# Nanobody substitutions against a Corynebacterium aquilae tail terminator

The target was a tail terminator from Corynebacterium aquilae, possibly just one domain of the protein. The site was a patch of strands with neighbouring loops and the end of a helix.

Target sequence: MTLGMRLVEQHFRTQHPGVMVTHKVPKPRPQTFVRIDQGAAQPVDLVIDRSLVIVQVYAPSLQAAFLLADELRTTMRSIDADCADVFGWVEQAGPQEWADPDLRDTARVQFTGHLYHDNRE

Starting nanobody: EVQLVESGGGVVQPGGSLRLSCAASGSISRGMVSAWYRQAPGKQRELVALITRGDYTSSADSVKGRFTISRVNAKDTVYLQMNSLRPEDTALYYCYMLAFDRGDYDHYWGQGTLVTVSS

Computed backbone of the complex, before any changes:
Amino acid sequence: MTLGMRLVEQHFRTQHPGVMVTHKVPKPRPQTFVRIDQGAAQPVDLVIDRSLVIVQVYAPSLQAAFLLADELRTTMRSIDADCADVFGWVEQAGPQEWADPDLRDTARVQFTGHLYHDNRE
Amino acid sequence: EVQLVESGGGVVQPGGSLRLSCAASGSISRGMVSAWYRQAPGKQRELVALITRGDYTSSADSVKGRFTISRVNAKDTVYLQMNSLRPEDTALYYCYMLAFDRGDYDHYWGQGTLVTVSS
């Protein structure tokens, strides 16, 4: 698990304690949960990394998935104020439907962004 | 286009104080991160202190309690107050900013200001 994923996971768990946040699809799968995944990470300088973070919201309906995704996207806008090791968040793609064809009764909504963070651990 | 200009370096005796200043030219937004780095002869460049957009600060262990980074938001000027200076603080001090400029975030370095601590 990358440092950027951990920073986002901890921020979500603190701000949304009733929401299951994970890096893998849980077994058994709950009706609602948030999965954090990572694309490319790149160093910016000696102490700063930029990580592509992918947030996927699973919910029983598309409306529920979008509502939670909008809450989480708003939570990301303040992450640099709330987390000492996070320097900024730049949204790349806002919430959009990302249906999983293997999950007929589950909606999935995704948003992405670049997390700038301290790379010292 | 954007340039960072450091000032305040000089020669000082051990135990003395200096205040470094860094001003940005051009049209950049408030920095996501502003920082001071230093490089002594024969050594690698190292972080001295940083300040985030949210006013969180972090300093290298070797300077904690002696150096303080600060910023004046209205002027986008970043300062490094250096107290209780030691010979091992002798280095070229560089200003750094990660800031928004013309559609994207990019990093900027100053040319450096020399600090010499000697008897």
């Amino acid at each position: 698990m990358t440092l950027g994923m951990r920073l986002v996971e901890q921020h979500f768990r603190t701000q949304h304690p009733g929401v299951m946040v994970t890096h893998k699809v849980p077994k058994p799968r709950p009706q609602t949960f948030v999965r954090i995944d990572q694309g490319a990470a790149q160093p910016v300088d000696l102490v700063i990394d930029r990580s592509l973070v992918i947030v996927q919201v699973y919910a029983p309906s598309l409306q529920a998935a979008f509502l939670l995704a909008d809450e989480l996207r708003t939570t990301m806008r303040s992450i640099d104020a709330d987390c000492a090791d996070v320097f900024g968040w730049v949204e790349q793609a806002g919430p959009q439907e990302w249906a999983d064809p293997d999950l007929r009764d589950t909606a999935r909504v995704q948003f992405t962004g670049h997390l700038y963070h301290d790379n010292r651990e | 286009e954007v340039q960072l200009v450091e000032s305040g370096g000089g020669v000082v005796q051990p135990g003395g104080s200096l205040r470094l200043s860094c001003a940005a030219s051009g049209s950049i937004s408030r920095g996501m991160v502003s920082a001071w780095y230093r490089q002594a002869p024969g050594k690698q460049r190292e972080l001295v202190a940083l300040i985030t957009r949210g006013d969180y600060t972090s300093s290298a262990d070797s300077v904690k309690g002696r150096f303080t980074i600060s910023r004046v938001n209205a002027k986008d000027t970043v300062y490094l107050q250096m107290n209780s200076l030691r010979p091992e603080d002798t280095a070229l001090y560089y200003c750094y900013m990660l800031a928004f400029d013309r559609g994207d975030y990019d990093h900027y370095w100053g040319q450096g200001t020399l600090v010499t601590v000697s008897s």

Numbering runs sequentially along each chain, not by an antibody scheme. All structures and binding changes here were computed by a model, not measured. Each mutant was built on, and compared with, the best design up to that point, called the working design.

## Y56D

Y56D, in CDR2, was predicted to impair binding severely. The binder's Tyr56 had rested against target Ala84, and the mutant could not be docked with confidence. A short, charged aspartate was probably a poor replacement for a ring covering a methyl group.

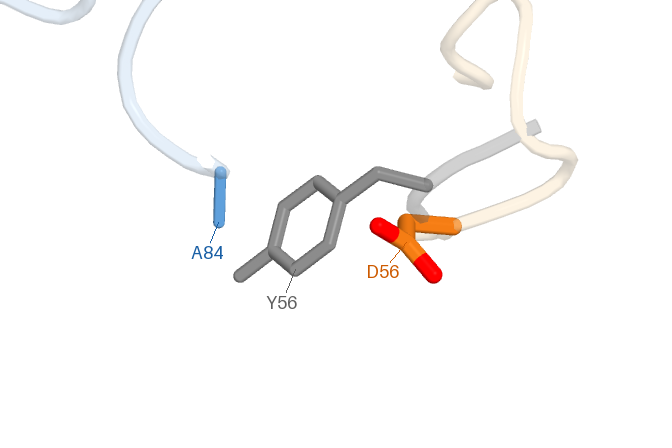
Y56D near target Ala84, with the old side chain gray, the new one orange and the target's residues blue. These views use one predicted model apiece and draw its polar contacts as dashes; the text goes by what most predictions agree on, which may be fewer bonds.

## T52M

With T52M, also in CDR2, predicted affinity was much lower. The binder's Thr52 had leaned on target Phe87, and methionine gave no reliable complex. Although hydrophobic, it may have been too long for the space.

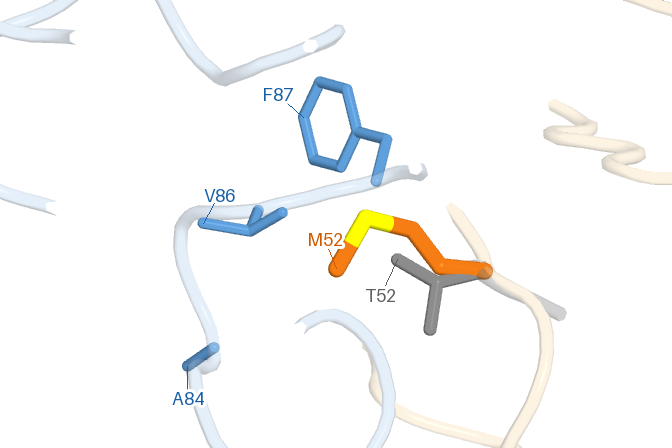
T52M, laid onto the earlier design's pose, with target Ala84, Val86 and Phe87.

## R53Y

R53Y made a far poorer predicted binder. Arg53 in CDR2 had formed a salt bridge with target Asp80, which a neutral tyrosine cannot do. Losing that charge pair may explain the result, though the mutant's placement was too uncertain to tell.

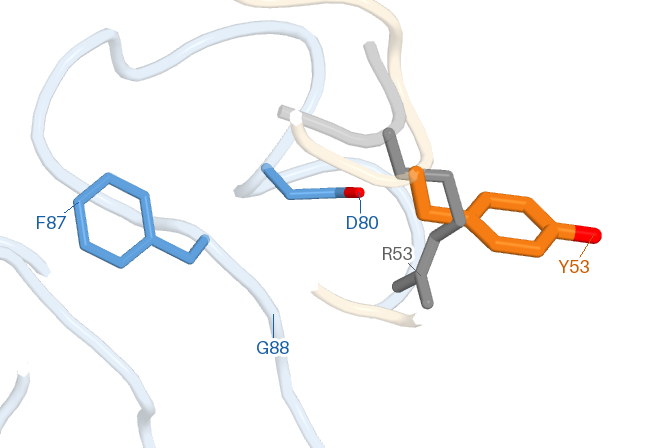
R53Y with target Asp80, Phe87 and Gly88.

## Y105E

Y105E, in CDR3, was predicted to improve binding and became the working design. The binder's Tyr105 had lain against target Val90. Glu105 instead formed a salt bridge with target Arg50, and both hydrogen-bonded to and rested on target Tyr116.

The binder's Phe100 took over the contact with Val90, while its Val33 and Tyr96 let go of target Ile48, and its Leu98 left Tyr116. The carboxylate apparently gained enough from its polar partners to outweigh those losses.

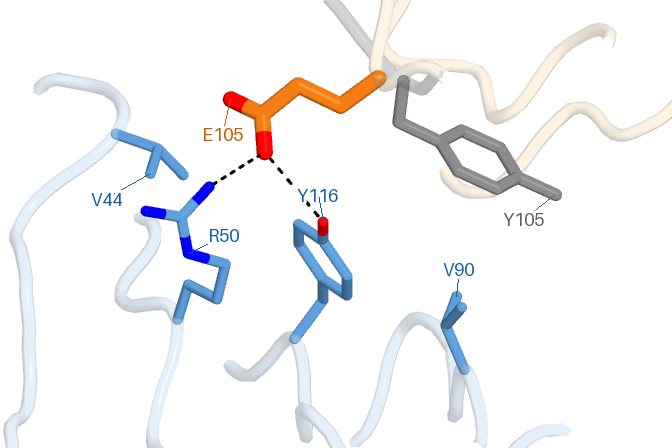
Y105E with target Val44, Arg50, Val90 and Tyr116.

## L50Q

L50Q left the nanobody much less likely to bind, by the model. Its Leu50, in CDR2, had sat against target Phe87, and no dependable binding mode emerged with glutamine. A polar amide presumably suited that aromatic surface less well.

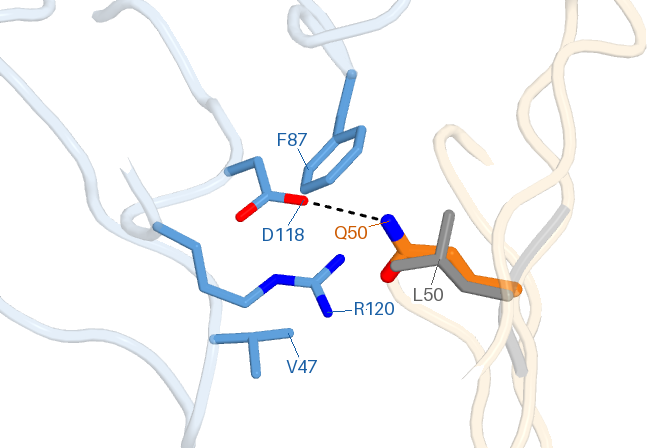
L50Q with target Val47, Phe87, Asp118 and Arg120.

## S58A+F100L

S58A+F100L brought a large predicted loss. In CDR2, alanine lacked the hydroxyl that Ser58 had used to hydrogen-bond to target Arg120, and made no lasting contact. In CDR3, Leu100 touched target Tyr116, whereas Phe100 had covered target Val90. The binder's Val33 regained target Ile48, but the pair still fell short, and either substitution could have been responsible.

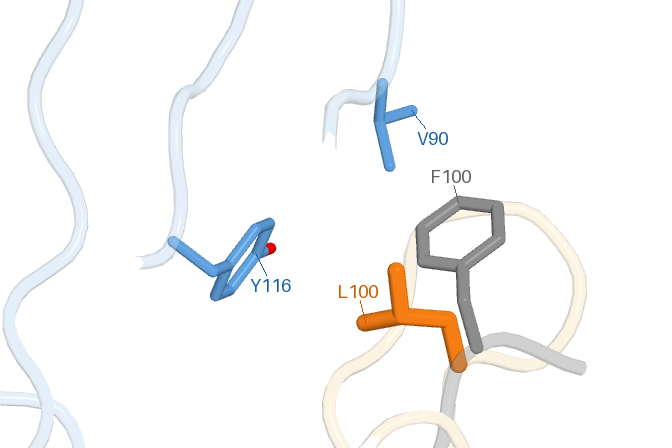
F100L with target Val90 and Tyr116.

## L98Q

Predicted affinity fell sharply with L98Q in CDR3. The binder's Leu98 had made a hydrophobic contact with target Ile48, and the mutant's pose was uncertain. Glutamine probably paid a price for shedding water beside a side chain that offered no hydrogen bond.

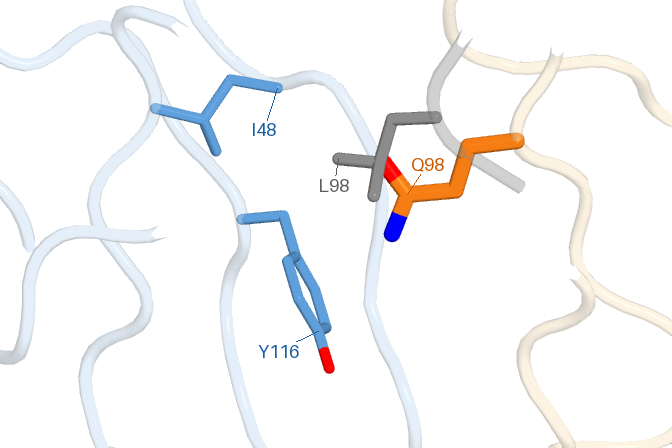
L98Q with target Ile48 and Tyr116.

## Y96N

Y96N, at the base of CDR3, was a much poorer predicted binder. Tyr96 had lain against target Asp45, which Asn96 only grazed, suggesting that the ring's size mattered. The binder's Met32 also lost target Phe87. Added contacts from its Glu105 to target Arg50, and from its His107 to target Val44 and Asp45, did not compensate.

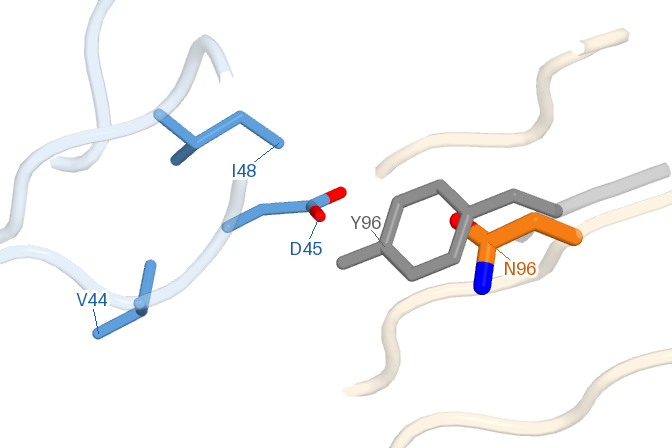
Y96N with target Val44, Asp45 and Ile48.

## V33L+F100D

V33L+F100D was predicted to weaken binding greatly. Val33 in CDR1 had touched target Phe87, and Phe100 in CDR3 had touched target Val90. With no trustworthy model of the mutant complex, crowding by leucine and a misplaced charge from aspartate were both plausible causes.

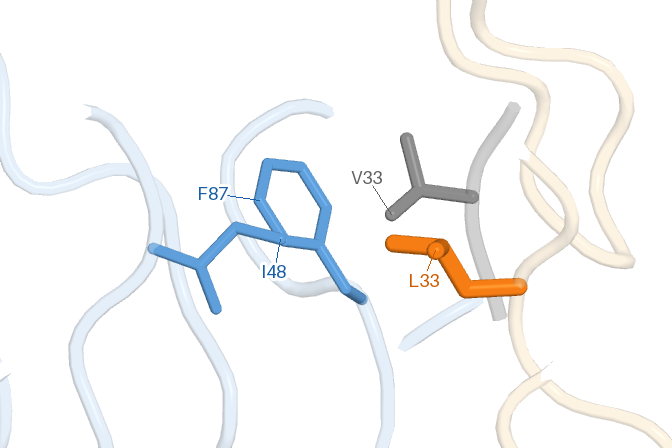
V33L with target Ile48 and Phe87.

## Y96L+H107K

The CDR3 pair Y96L+H107K was far less likely to bind, by the model. Tyr96 and His107 had rested on target Asp45 and Val44, respectively, and the mutant found no convincing pose. Losing the tyrosine ring fitted the Y96N result, but lysine's share could not be separated.

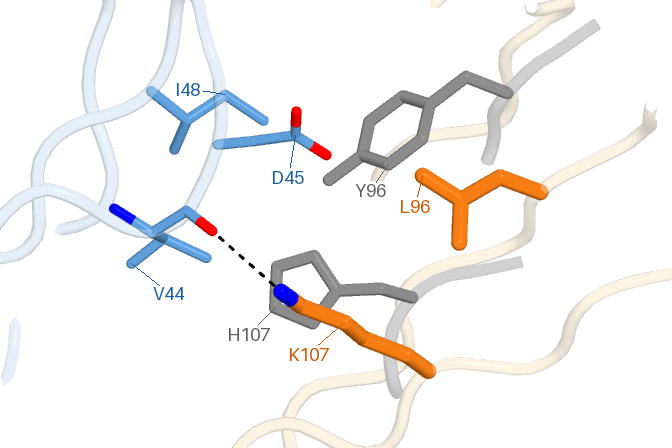
Y96L+H107K with target Val44, Asp45 and Ile48.

## S58P+H107F

For S58P+H107F, predicted affinity was far lower. Proline removed the binder hydroxyl that had bonded to target Arg120 and may have distorted the strand. Phenylalanine replaced His107 beside target Val44 with a ring that cannot hydrogen-bond. The complex was too uncertain to apportion the damage.

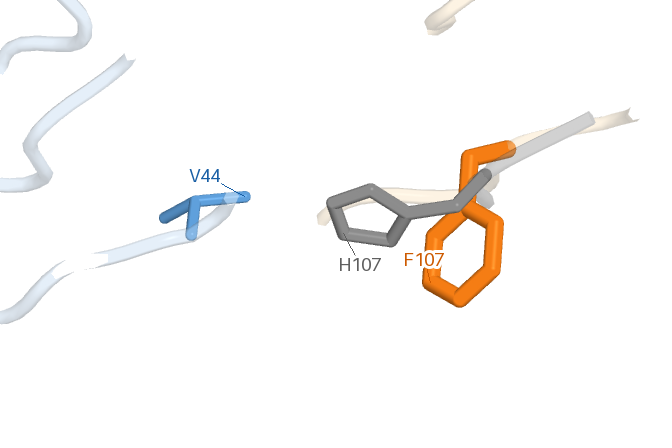
H107F with target Val44.

## Y96R

Y96R produced a steep predicted loss. Arginine might have paired with target Asp45, where the binder's Tyr96 had rested, yet no credible pose resulted. Together with the other substitutions here, this suggested that the tyrosine's shape mattered more than an opposite charge.

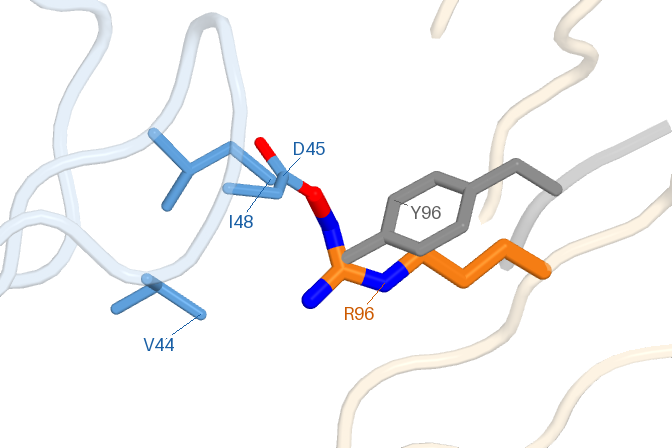
Y96R with target Val44, Asp45 and Ile48.

## D106T+H107Q

D106T+H107Q, in CDR3, raised predicted affinity and was carried forward alongside Y105E. Neither Asp106 nor Thr106 held a persistent target contact. Gln107 kept histidine's contact with target Val44 and added a hydrogen bond to its backbone.

The binder also gained contacts from Arg30 to the backbone of target Trp89, from Tyr96 to target Ile48, and from Leu98 to Val44. A flexible amide may have suited the exposed backbone, but removing the charge at position 106 could also have helped.

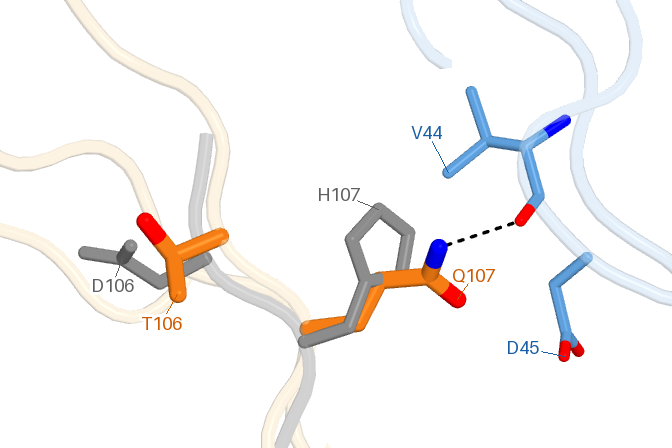
D106T+H107Q with target Val44 and Asp45.

## L50F+Y56F

The CDR2 pair L50F+Y56F was predicted to impair binding heavily. The nanobody shifted, with its Phe50 meeting target Leu46 and Val47 instead of Phe87. Its Tyr56 had hydrogen-bonded to the backbone of target Ala81 and lain along Asp82, Cys83 and Ala84, whereas Phe56 sat against target Arg120.

Despite new contacts elsewhere, the binder's Val33 lost target Phe87, and its Tyr37 and Arg30 lost their hydrogen bonds. Extra bulk at position 50 or the missing hydroxyl at 56 could have caused the shift.

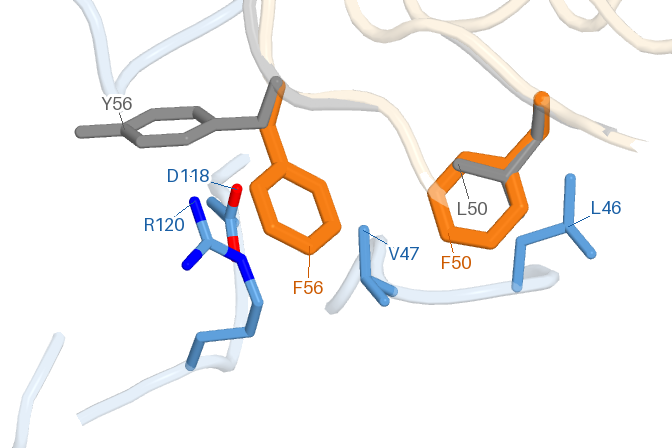
L50F+Y56F, with the old binder laid onto the new pose, beside target Leu46, Val47, Asp118 and Arg120.

## F100D

F100D alone gave a much lower predicted affinity. The binder's Asp100 still touched target Val90, but its Arg30 lost the hydrogen bond to target Trp89. A carboxylate was probably a poor substitute for a phenyl ring against valine, even with the contact preserved.

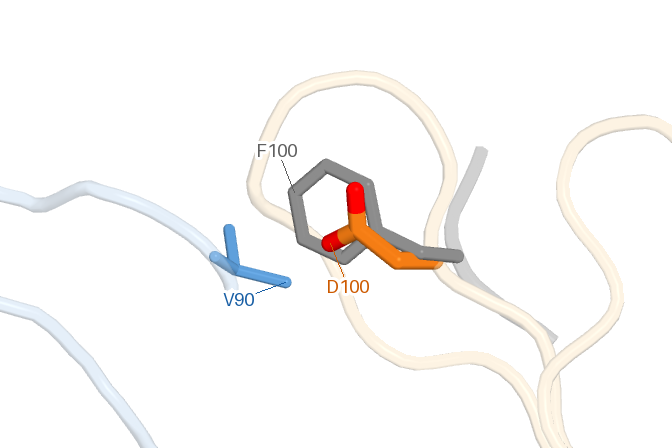
F100D with target Val90.

## M32L

M32L, in CDR1, resulted in a major predicted loss. Met32 had spanned target Phe87, Gly88 and Tyr116, while Leu32 kept only Tyr116. The binder's Glu105 gained packing on target Arg50, but its Arg30 lost target Trp89 and its Tyr56 lost target Asp82 and Cys83. Branched leucine seemed unable to match methionine's reach.

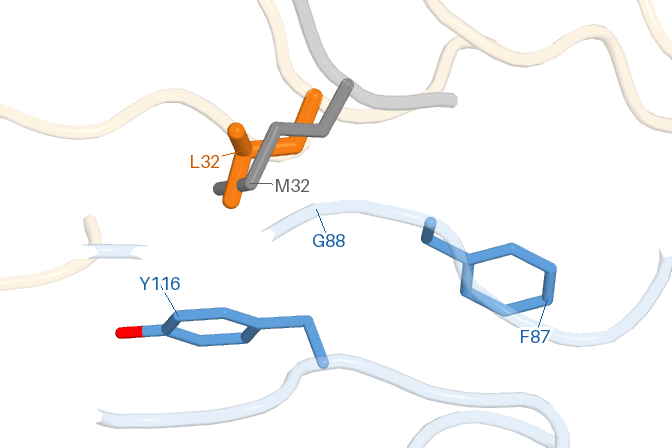
M32L with target Phe87, Gly88 and Tyr116.

## M32I

M32I made binding much less likely, by the model. The mutant could not be placed reliably on the target's Phe87, Gly88 and Tyr116 surface. As with leucine, hydrophobicity was not enough, which pointed to a need for a long, unbranched side chain.

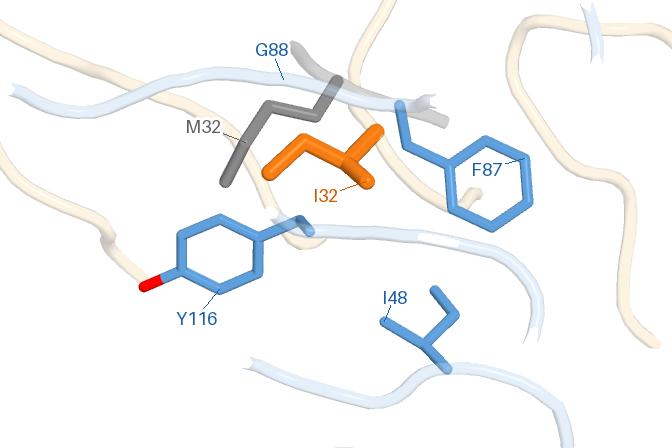
M32I with target Ile48, Phe87, Gly88 and Tyr116.

## G54A

G54A, in CDR2, gave a better predicted binder and was kept. The binder's Gly54 had just brushed target Asp80, and Ala54 brushed Ala81 as well, while its Arg30 lost target Trp89 and its Tyr56 lost target Asp82. These contacts did not explain the gain, although alanine may have stiffened the loop.

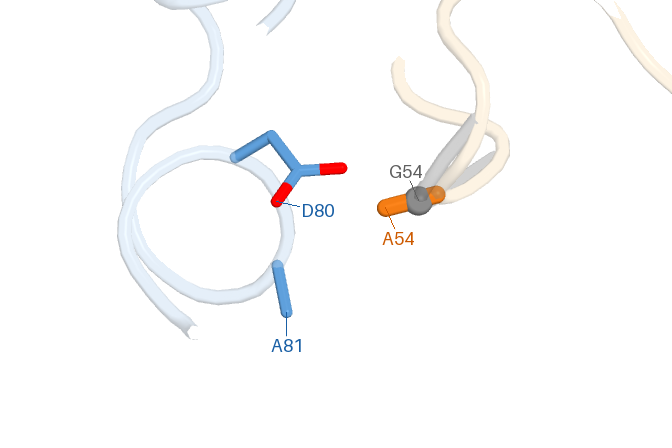
G54A with target Asp80 and Ala81.

## The final design and what the target wants

The best design overall carried G54A+Y105E+D106T+H107Q. It was a far better predicted binder than the start, with a confidently modelled interface.

Final nanobody: EVQLVESGGGVVQPGGSLRLSCAASGSISRGMVSAWYRQAPGKQRELVALITRADYTSSADSVKGRFTISRVNAKDTVYLQMNSLRPEDTALYYCYMLAFDRGDETQYWGQGTLVTVSS

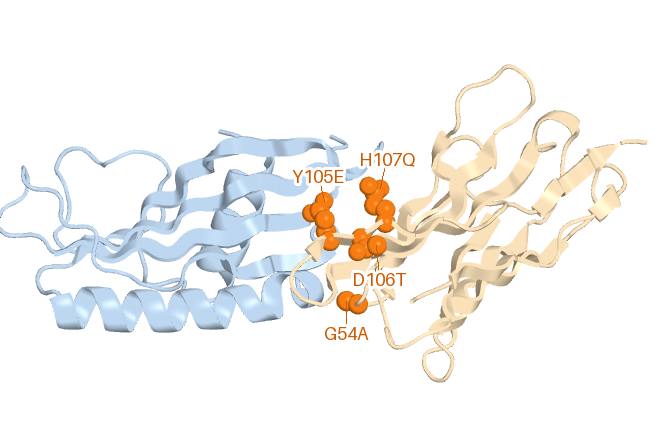
The whole final complex, with the target pale blue, the binder pale orange and the side chains that differ from the start as orange spheres.

The predictions favored a closely fitted hydrophobic centre. Target Phe87 was best served by the binder's unbranched Met32, compact Val33 and Thr52, and nonpolar Leu50. Target Val44, Asp45 and Ile48 suited the binder's Tyr96 and Leu98, and target Val90 suited its Phe100. Framework Tyr37 and Leu47 met target Asp45, Leu46 and Val47, but were never varied.

Around that centre, the predictions favored polar groups with specific partners. These were an acid at binder position 105 for target Arg50 and Tyr116, and a tyrosine at 56 for the stretch from target Ala81 to Ala84. Alanine was preferred to glycine at 54, and Arg53 was preferred to tyrosine, although its salt bridge was not among the final contacts. Support for Gln107 at the target Val44 backbone, Thr106 beside it, Ser58 at target Arg120 and Val33 came only from paired substitutions.

The changes to avoid, by the model, were polar or charged replacements at binder positions 50, 98 and 100, branching at 32, extra length at 52, and loss of the tyrosine at 56 or 96.